# Editing an antibody Fv against ribonuclease P protein component 1

An aspartate sits in a strand just ahead of a short serine–glycine loop, placing a negative charge close in sequence to a stretch of lysine, glutamine and valine. This patch belongs to the target, ribonuclease P protein component 1 from Acidiplasma.

Target sequence: MINNDIYLQEFIGNYIEVISSSNNNNIGLHGYVVDETKNTLIIDHSGKQKVVPKAYSKFRIWISGNPYDLEGSLIIMKPEDRTKEKKKIFKKLRRND

Starting antibody Fv: VH: QVQLQESGPGLVKPSETLSLTCTVSGGSMRGQYWSWIRQPPGKGLEWIGYIYHSGNAYYNPSLKSRVTISVDTAKNQFSLNLNSVTAADTAVYYCARLNVIINLWTGETDPNDVWGQGTPVTVSS VL: DIVMTQSPLSLPVTPGEPASMSCRSSQSLLDRFGDLNLDWYLQKPGQSPQLLIYLASNRASGVSDRFSGSGSGTNFTLKISRVEAEDVGVYYCMQSITYPYTFGPGTKVDIK

Co-folded model of the target and the binder:
């Protein structure tokens, strides 16, 4: 059972890693989330702000020291809209399990 | 547009603590890494460390035992404390934002670099 | 720590002529994303450093197209196609691939 509450959290300020991507070069990118758009996360790695697509990507985010896995395809929405999209996110999670 | 300005005393006695503040204007500190750099007279540049707006910091190992960087987002400021100073710590001290934005989708890049004017600090009796 | 070296340390120039300087790093600055994490700064007399070139070859905003950067791995070059009097100052390379960030010793450019 995936912790569905993680999809409703604020990602900015949290440590994240790209653990799967359709572009293999993106795998292993890590750092702090410094911004989020509908389609992207902006991750700061050593003073380089990398704009990373959400699509076809899987992320690991650390909240209060605990890792959680995020499916990028489930968060293709503006960050302020994620709490409003709760049903859609959880419906897709059930289908993918 | 973002501007940085250093402030603090220009003269510090040996063995005391050097304290500097950088004031950020024209933008938010959120989501950014804020650095201190110093330059001794007639010499090159040394990166001291950074702080992220949430308070996480990294210090150059050469100074780690003596340096603290702090941030006050309510005042839009970050600060440098360097303990137990000697004449070797005489330098111009700069605050800076040292960022580059790299779009891994498009390949586009955008520098996000900004420096303060620098403030001279002399360590002398 | 990554050690940065520069040559020459002093570079007398004639206005209107080209100029070239180099920077070496003790480790590769090429990351897994294909970026070369080497930046060039100019510090004019009495001023703070200003960014000229980032990621080895990209000009910063407002920087003249007379400036160009190139390099690979551990070897980097900054070129000025036509030197102007305003180009006087010290040119620093800096690696940004890993903390602590480290600078080269600088190339001091003066008019002959």
């Amino acid at each position: 059972m995936i912790n569905n509450d993680i999809y409703l959290q604020e990602f900015i300020g949290n440590y994240i890693e790209v653990i799967s991507s359709s572009n293999n070069n993106n795998i292993g990118l890590h750092g702090y989330v410094v911004d989020e758009t509908k389609n992207t996360l902006i991750i700061d790695h050593s003073g380089k702000q990398k704009v990373v697509p959400k699509a076809y990507s899987k992320f690991r985010i650390w909240i209060s020291g605990n890792p959680y896995d995020l499916e990028g395809s489930l968060i293709i929405m503006k960050p302020e809209d994620r709490t409003k999209e709760k049903k859609k996110i959880f419906k897709k999670l059930r289908r993918n399990d | 547009q973002v501007q940085l300005q250093e402030s603090g005393p220009g003269l510090v006695k040996p063995s005391e603590t050097l304290s500097l503040t950088c004031t950020v204007s024209g933008g938010s500190m959120r989501g950014q890494y804020w650095s201190w750099i110093r330059q001794p007279p007639g010499k090159g540049l040394e990166w001291i460390g950074y702080i992220y707006h949430s308070g996480n910091a990294y210090y150059n190992p050469s100074l780690k035992s003596r340096v603290t960087i702090s941030v006050d987002t309510a005042k839009n400021q970050f600060s440098l404390n360097l303990n137990s100073v000697t004449a070797a710590d005489t330098a111009v001290y700069y605050c800076a934002r040292l960022n580059v934005i790299i779009n891994l989708w498009t390949g586009e890049t955008d520098p996000n670099d900004v420096w303060g004017q620098g403030t001279p600090v002399t360590v002398s009796s | 720590d990554i050690v940065m070296t520069q040559s020459p340390l002093s570079l007398p120039v004639t206005p209107g002529e080209p100029a070239s300087m180099s920077c070496r790093s003790s480790q590769s600055l090429l990351d897994r994303f294909g970026d070369l994490n080497l930046d060039w700064y100019l510090q004019k007399p009495g001023q703070s450093p200003q960014l000229l070139i980032y990621l080895a070859s990209n000009r910063a905003s407002g920087v003249s197209d007379r400036f160009s950067g190139s390099g690979s791995g551990t070897n980097f070059t900054l070129k000025i196609s036509r030197v102007e009097a305003e180009d006087v100052g010290v040119y620093y390379c800096m690696q940004s691939i890993t903390y602590p960030y480290t600078f080269g010793p600088g190339t001091k450019v003066d008019i002959k």

All structures and binding effects described here came from computational prediction, not laboratory measurement. A script chose the edits and applied each set to the incumbent, the best design at that point. Residues are numbered sequentially along each chain, not by an antibody scheme, and VH and VL denote the binder's heavy and light variable domains. The starting Fv could not be placed reliably on the target.

## 1. VH p.Val100Ser and p.Leu104Ser

The first design carried VH p.Val100Ser and p.Leu104Ser in CDR-H3, and the predicted verdict was an impaired binder. Both edits exchanged a hydrophobic side chain for a small polar one. With no dependable pose before or after, contacts could not explain the decline, and the starting Fv remained the incumbent.

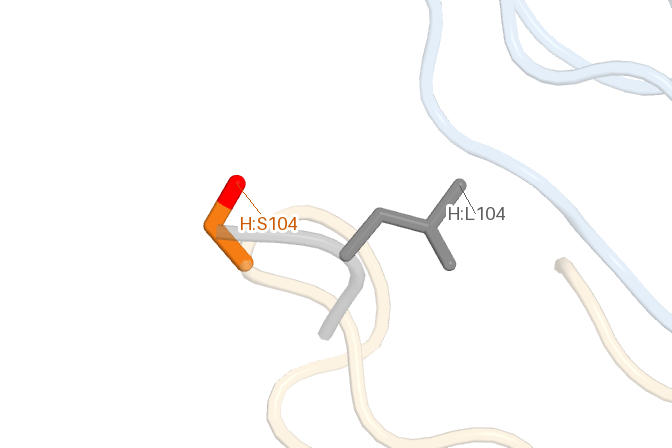
VH p.Leu104Ser is shown with the old binder laid onto the new pose, old side chain gray and new orange, with no target residue near enough to be drawn in blue. The close-ups each come from a single predicted structure, whose polar contacts are dashed; only those that persist from model to model count as bonds in the text.

## 2. VH p.Asn103Ser and VL p.Arg32Lys

Modelled with the target, the variant bearing VH p.Asn103Ser and VL p.Arg32Lys seemed a weaker binder. The CDR-H3 edit shortened a polar side chain, while the CDR-L1 edit kept a positive charge but gave up arginine's broad hydrogen-bonding group. The pose stayed too uncertain to reveal a cause, and neither edit was kept.

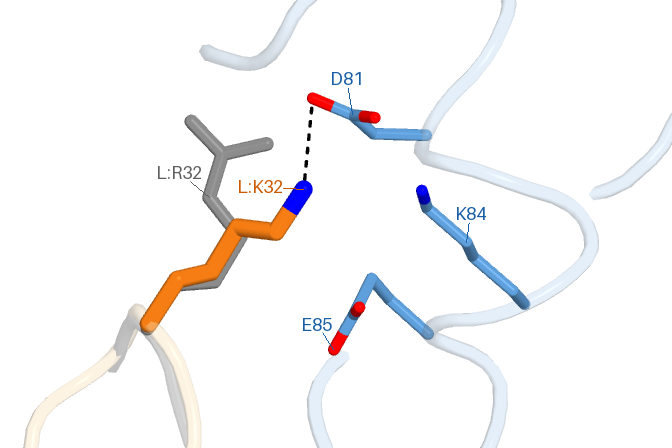
VL p.Arg32Lys is shown near target Asp81, Lys84 and Glu85, with the old binder laid onto the new pose.

## 3. VH p.Tyr52Arg and p.Val100Ser

Together, VH p.Tyr52Arg and p.Val100Ser amounted to a predicted downgrade in binding. CDR-H2 traded an aromatic ring for a positive charge, and CDR-H3 again lost its valine. No trustworthy contacts emerged, and the pair was dropped. Serine at VH 100 had now appeared in two poorer designs, but never alone.

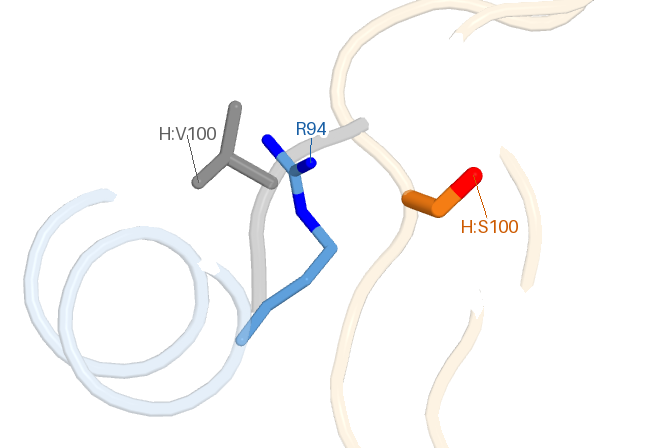
VH p.Val100Ser is shown near target Arg94, with the old binder laid onto the new pose.

## 4. VH p.Ile102Leu and VL p.Arg32Asp

As a result of VH p.Ile102Leu and VL p.Arg32Asp, predicted affinity fell. One edit moved a side-chain branch in CDR-H3, and the other reversed a charge in CDR-L1. The reversal was the bigger chemical change, but without a settled pose neither could be blamed. The incumbent stood.

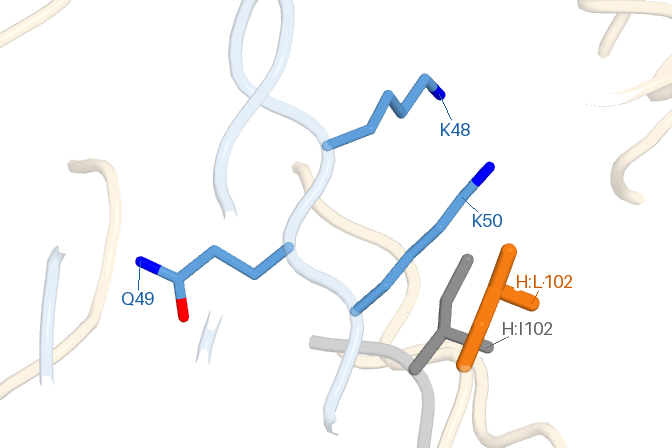
VH p.Ile102Leu is shown with target Lys48, Gln49 and Lys50.

## 5. VH p.Ile102Glu and p.Asn103Tyr

Relative to the incumbent, VH p.Ile102Glu with p.Asn103Tyr was predicted to be detrimental to binding. These edits put an acid and a bulky ring side by side in CDR-H3. Placement on the target remained doubtful, leaving the loss unexplained, and both were discarded.

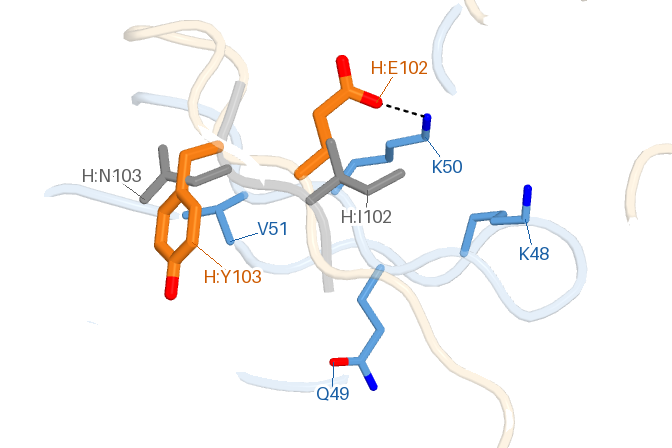
VH p.Ile102Glu and p.Asn103Tyr are shown with target Lys48 through Val51.

## 6. VH p.Tyr52Phe and p.Asn103Ile

For VH p.Tyr52Phe with p.Asn103Ile, the computed verdict was impaired binding. Removing a hydroxyl from CDR-H2 and an amide from CDR-H3 made both loops more hydrophobic, but produced no credible interface to interpret. The starting Fv was retained.

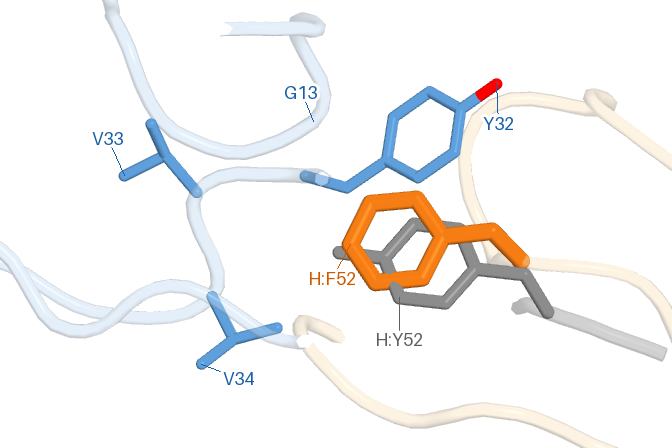
VH p.Tyr52Phe is shown with target Gly13, Tyr32, Val33 and Val34.

## 7. VH p.Tyr33Leu and VL p.Ile97Leu

The variant with VH p.Tyr33Leu and VL p.Ile97Leu appeared, in the modelled complex, to be a stronger binder. A well-defined pose now emerged. VH Leu33 in CDR-H1 grazed target Asp44 and Gly47, while VL Leu97 in CDR-L3 brushed target Ser46.

Such light contacts hardly explained the gain. A smaller residue at VH 33 may have let the target's loop settle closer, though neither edit was tested alone. Both passed into the new incumbent.

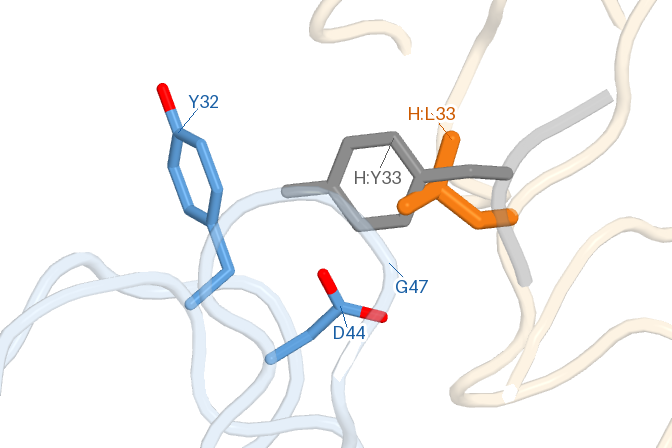
VH p.Tyr33Leu is shown with target Tyr32, Asp44 and Gly47.

## 8. VH p.Tyr52Ser and VL p.Arg32Ser

Pairing VH p.Tyr52Ser with VL p.Arg32Ser was a downgrade to predicted binding. In the incumbent, VH Tyr52 rested against target Val34, while VL Arg32 hydrogen-bonded to the backbone of target Ile27 and lay against target Gly28. With the serines, the pose became unreliable. Serine probably could not match arginine's reach, although the effects of the two edits were inseparable. Design 7 stayed.

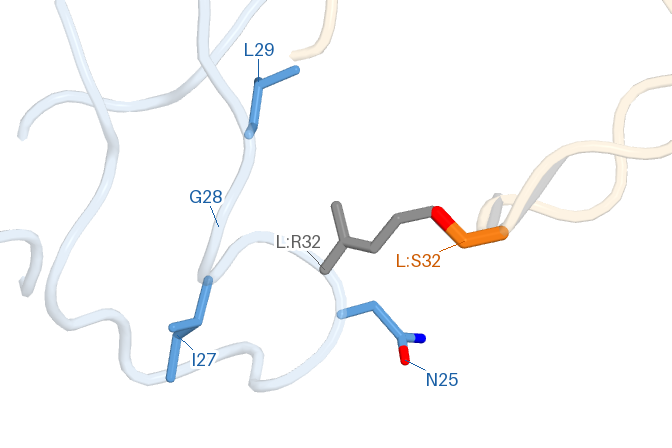
VL p.Arg32Ser is laid onto the earlier pose beside target Asn25, Ile27, Gly28 and Leu29.

## 9. VH p.Tyr52Pro, VH p.Asn99Tyr and VL p.Leu55Val

With VH p.Tyr52Pro, VH p.Asn99Tyr and VL p.Leu55Val, much predicted affinity was lost. VH Tyr52 had met target Val34, VH Asn99 in CDR-H3 had hydrogen-bonded to target Gln49, and VL Leu55 in CDR-L2 had leaned on target Lys48. The variant had no secure placement. Proline may have distorted CDR-H2, or the new tyrosine may have crowded the target strand. None of these edits was kept.

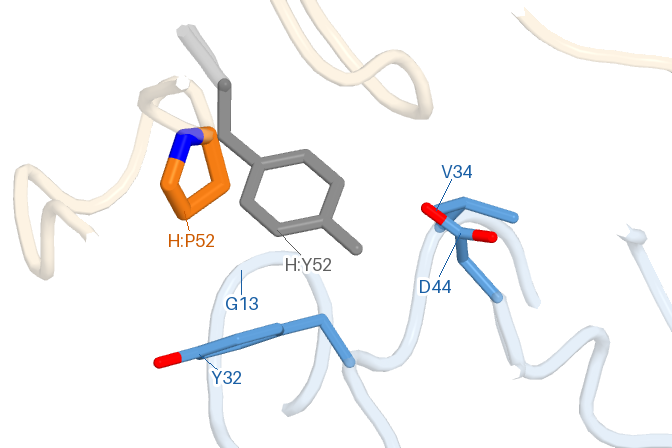
VH p.Tyr52Pro is shown with target Gly13, Tyr32, Val34 and Asp44.

## 10. VH p.Leu33Ile and VL p.Phe33Tyr

Against the incumbent, VH p.Leu33Ile with VL p.Phe33Tyr was predicted to be roughly neutral for binding. VH Ile33 pressed against target Asp44, where leucine had only skimmed that residue and target Gly47. In CDR-L1, VL Tyr33 preserved phenylalanine's contact with target Leu29 and also reached target Lys50. These conservative changes seemed tolerated together, but the added contact brought no clear benefit, so design 7 remained.

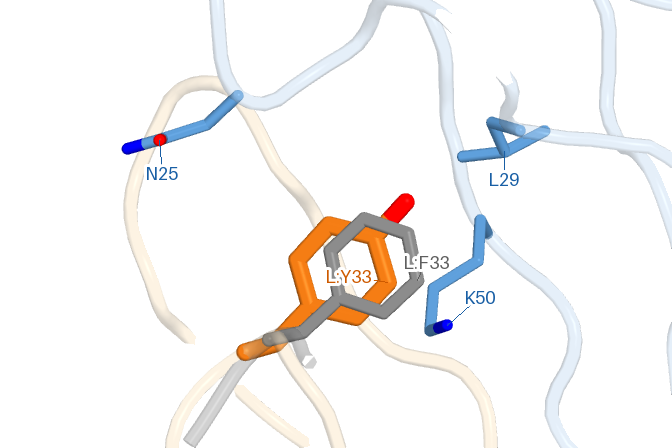
VL p.Phe33Tyr is shown with target Asn25, Leu29 and Lys50.

## 11. VH p.Ile101Leu and VL p.Tyr99Glu

For VH p.Ile101Leu with VL p.Tyr99Glu, the predicted verdict was a severely impaired binder. VH Ile101 in CDR-H3 had made glancing contact with target Gln49 and Val51. VL Tyr99 in CDR-L3 had lain against target Ser46 and hydrogen-bonded to the backbone of target Gly47.

No convincing pose survived. Glutamate removed the ring and may have been repelled by nearby target Asp44, though the VH edit could also have contributed. Both were rejected.

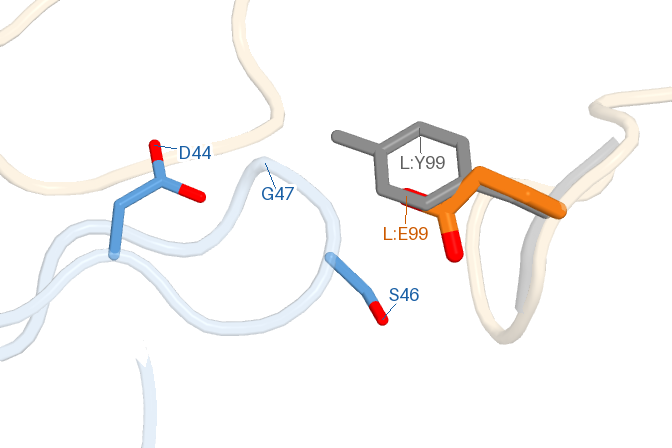
VL p.Tyr99Glu is laid onto the earlier pose beside target Asp44, Ser46 and Gly47.

## 12. VH p.Leu98Tyr, p.Ile102Met and p.Asn103His

The CDR-H3 variant carrying VH p.Leu98Tyr, p.Ile102Met and p.Asn103His was modelled as a far weaker binder. VH Leu98 had just reached target Gly47, and VH Asn103 had rested on target Val51. VH Ile102 had nestled against target Lys48 and Lys50, its backbone hydrogen-bonding to those of target Gln49 and Val51.

The edited Fv could not be positioned with confidence. Beta-branched isoleucine favors an extended backbone, so replacing it may have loosened this strand-like pairing, but the added rings could equally have interfered. The incumbent was unchanged.

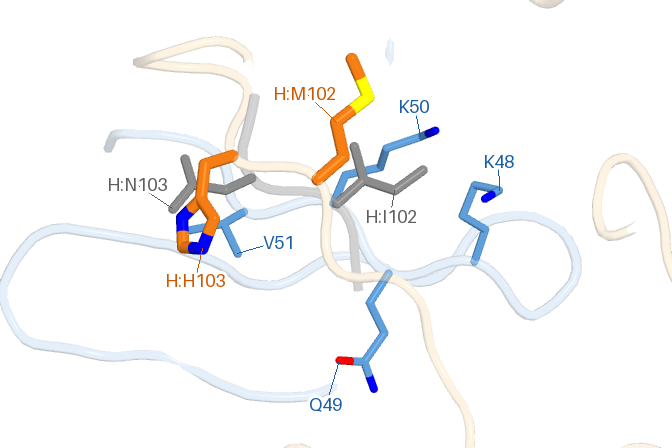
VH p.Ile102Met and p.Asn103His are shown with target Lys48 through Val51.

## 13. VL p.Tyr99Arg and p.Tyr101His

In CDR-L3, VL p.Tyr99Arg and p.Tyr101His made a large upgrade to predicted binding. VL Arg99 gave up tyrosine's hydrogen bond to the target Gly47 backbone, stayed against target Ser46 and formed a salt bridge with target Asp44. VL His101 retained its predecessor's hydrogen bond to the target Ser46 backbone and added packing against target Gly47.

Elsewhere, VH Tyr50 gained a hydrogen bond to target Asp44, VH Arg30 met target Asp35, and VH Leu33 closed onto target Gly47. The backbone bond between VH Val100 and target Gly47 disappeared, as did the contact of VL Leu55 with target Lys48.

Charge complementarity at VL 99 would fit both this gain and the earlier loss with glutamate, although neither design isolated the position. Both edits entered the new incumbent.

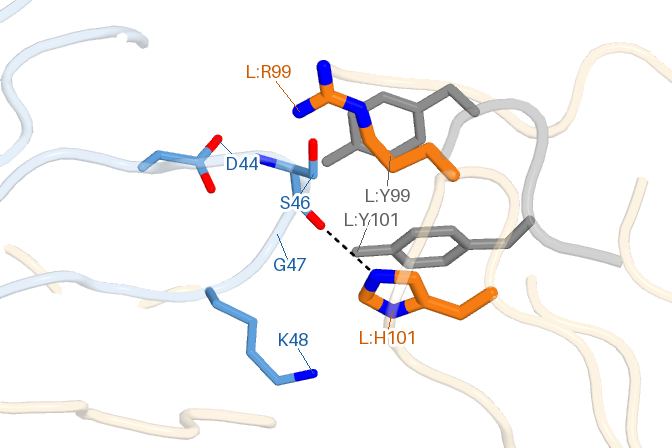
VL p.Tyr99Arg and p.Tyr101His are shown with target Asp44, Ser46, Gly47 and Lys48.

## 14. VH p.Gly31His and VL p.Leu97Pro

Following VH p.Gly31His and VL p.Leu97Pro, computed affinity dropped sharply. VH Gly31 in CDR-H1 had lightly contacted target Val34, Asp35 and Gln49, and VL Leu97 had grazed target Ser46 and Lys48. The new pose was indeterminate. Lightly contacting residues can still shape a loop: histidine may not have fitted in glycine's space, or proline may have bent CDR-L3. Design 13 was retained.

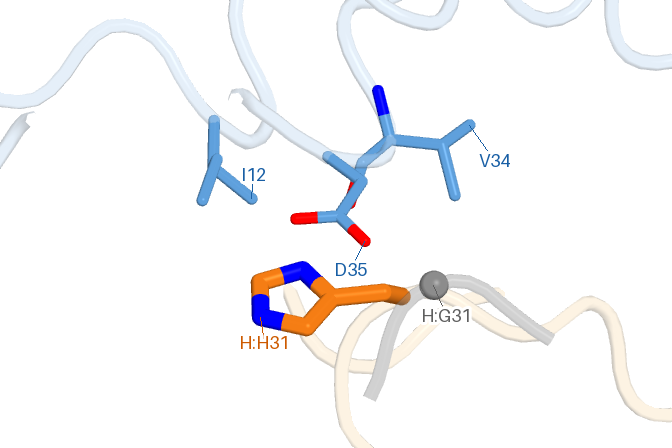
VH p.Gly31His is shown with target Ile12, Val34 and Asp35.

## 15. VH p.Gln32Lys, p.Tyr52Ala and p.Tyr58Asn

Relative to the incumbent, VH p.Gln32Lys, p.Tyr52Ala and p.Tyr58Asn were together predicted to benefit binding. In CDR-H1, VH Lys32 kept glutamine's faint contact with target Gln49 and also brushed target Val34. In CDR-H2, VH Tyr52 had packed against target Val34, Asp44 and Gln49 and hydrogen-bonded to the aspartate, whereas alanine made no consistent contact. VH Asn58, in the same loop, lost tyrosine's packing against target Tyr32 and only skimmed target Asp44.

Meanwhile, VH Leu33 gained packing against target Asp44 and Gln49. VH Asn99 shifted onto target Lys48, losing its hydrogen bond and packing with target Gln49, and VH Val100 lost a backbone bond to that glutamine. Removing the rings perhaps let VH Leu33 sit more snugly, but this mixed exchange did not clearly explain the gain. All three edits were carried forward.

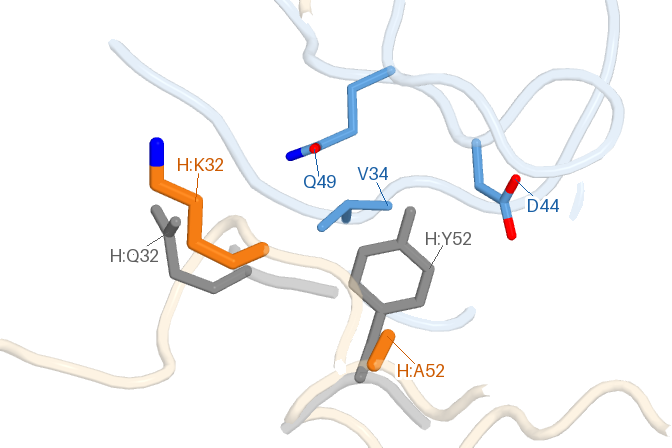
VH p.Tyr52Ala and p.Gln32Lys are shown with target Val34, Asp44 and Gln49.

## 16. VH p.Leu33Arg and VL p.Leu97Val

For VH p.Leu33Arg with VL p.Leu97Val, the computed verdict was greatly impaired binding. VH Leu33 had been tucked among target Val34, Asp44, Gly47 and Gln49, while VL Leu97 had scarcely reached target Ser46. The variant lacked a reliable pose. Despite the nearby acid, arginine was plausibly too long and polar for that space, though the valine may have shared responsibility. Neither edit was adopted.

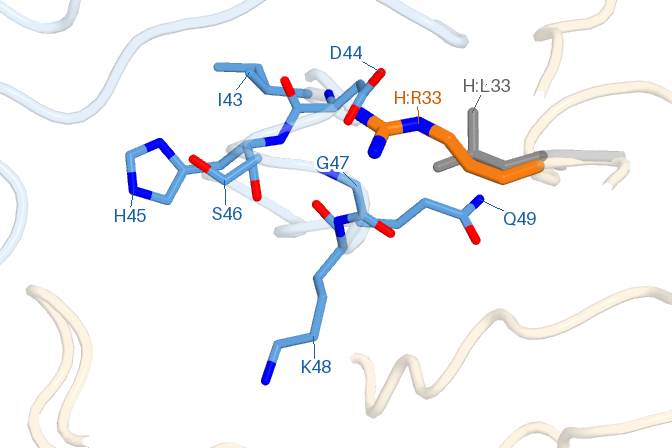
VH p.Leu33Arg is laid onto the earlier pose beside target Ile43 through Gln49.

## The resulting Fv

Design 15 was the best overall, with a confidently modelled interface and far better predicted binding than the start. It carried VH p.Gln32Lys, p.Tyr33Leu, p.Tyr52Ala and p.Tyr58Asn, together with VL p.Ile97Leu, p.Tyr99Arg and p.Tyr101His.

Final sequence: VH: QVQLQESGPGLVKPSETLSLTCTVSGGSMRGKLWSWIRQPPGKGLEWIGYIAHSGNANYNPSLKSRVTISVDTAKNQFSLNLNSVTAADTAVYYCARLNVIINLWTGETDPNDVWGQGTPVTVSS VL: DIVMTQSPLSLPVTPGEPASMSCRSSQSLLDRFGDLNLDWYLQKPGQSPQLLIYLASNRASGVSDRFSGSGSGTNFTLKISRVEAEDVGVYYCMQSLTRPHTFGPGTKVDIK

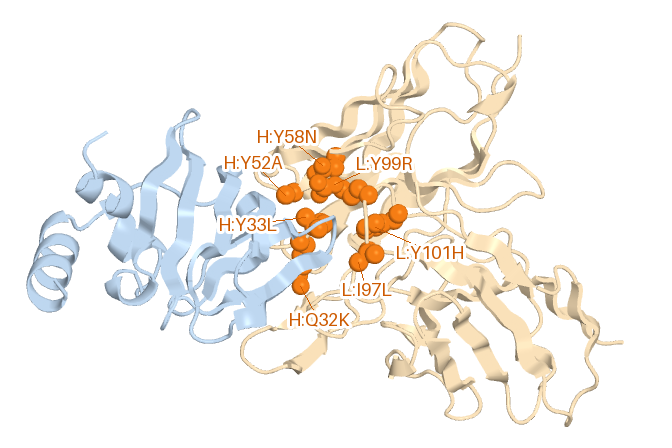
The whole final complex is shown with the target pale blue, the binder pale orange and side chains differing from the start as orange spheres.

## What this target wants from a binder

The predictions favored a close fit around target Asp44 and the loop after it. That meant a positive arginine at VL 99, hydrogen-bonding rings at VH Tyr50 and VL His101, and a medium aliphatic residue, leucine or isoleucine, at VH 33.

Along the following strand, they favored an extended, largely hydrophobic CDR-H3. VH Ile102 paired backbone to backbone with target Gln49 and Val51, VH Leu104 did so with target Val51, and VH Trp105 covered target Pro53. The small polar VL Asn37 and Ser96 hydrogen-bonded to target Lys48. On the flanks, VH Arg30 formed a salt bridge with target Asp35, VL Arg32 reached the backbone of target Asn25 and Gly28, and an aromatic ring at VL 33 met target Leu29. Rings at VH 52 and 58 were dispensable in the final combination.

Because every edit came with others, the cautions remain inferences. The predictions favored avoiding an acid at VL 99, tyrosine or arginine at VH 33, short side chains at VL 32, extra bulk at VH 31, 98 or 99, replacement of VH Ile102, and proline at VH 52 or VL 97.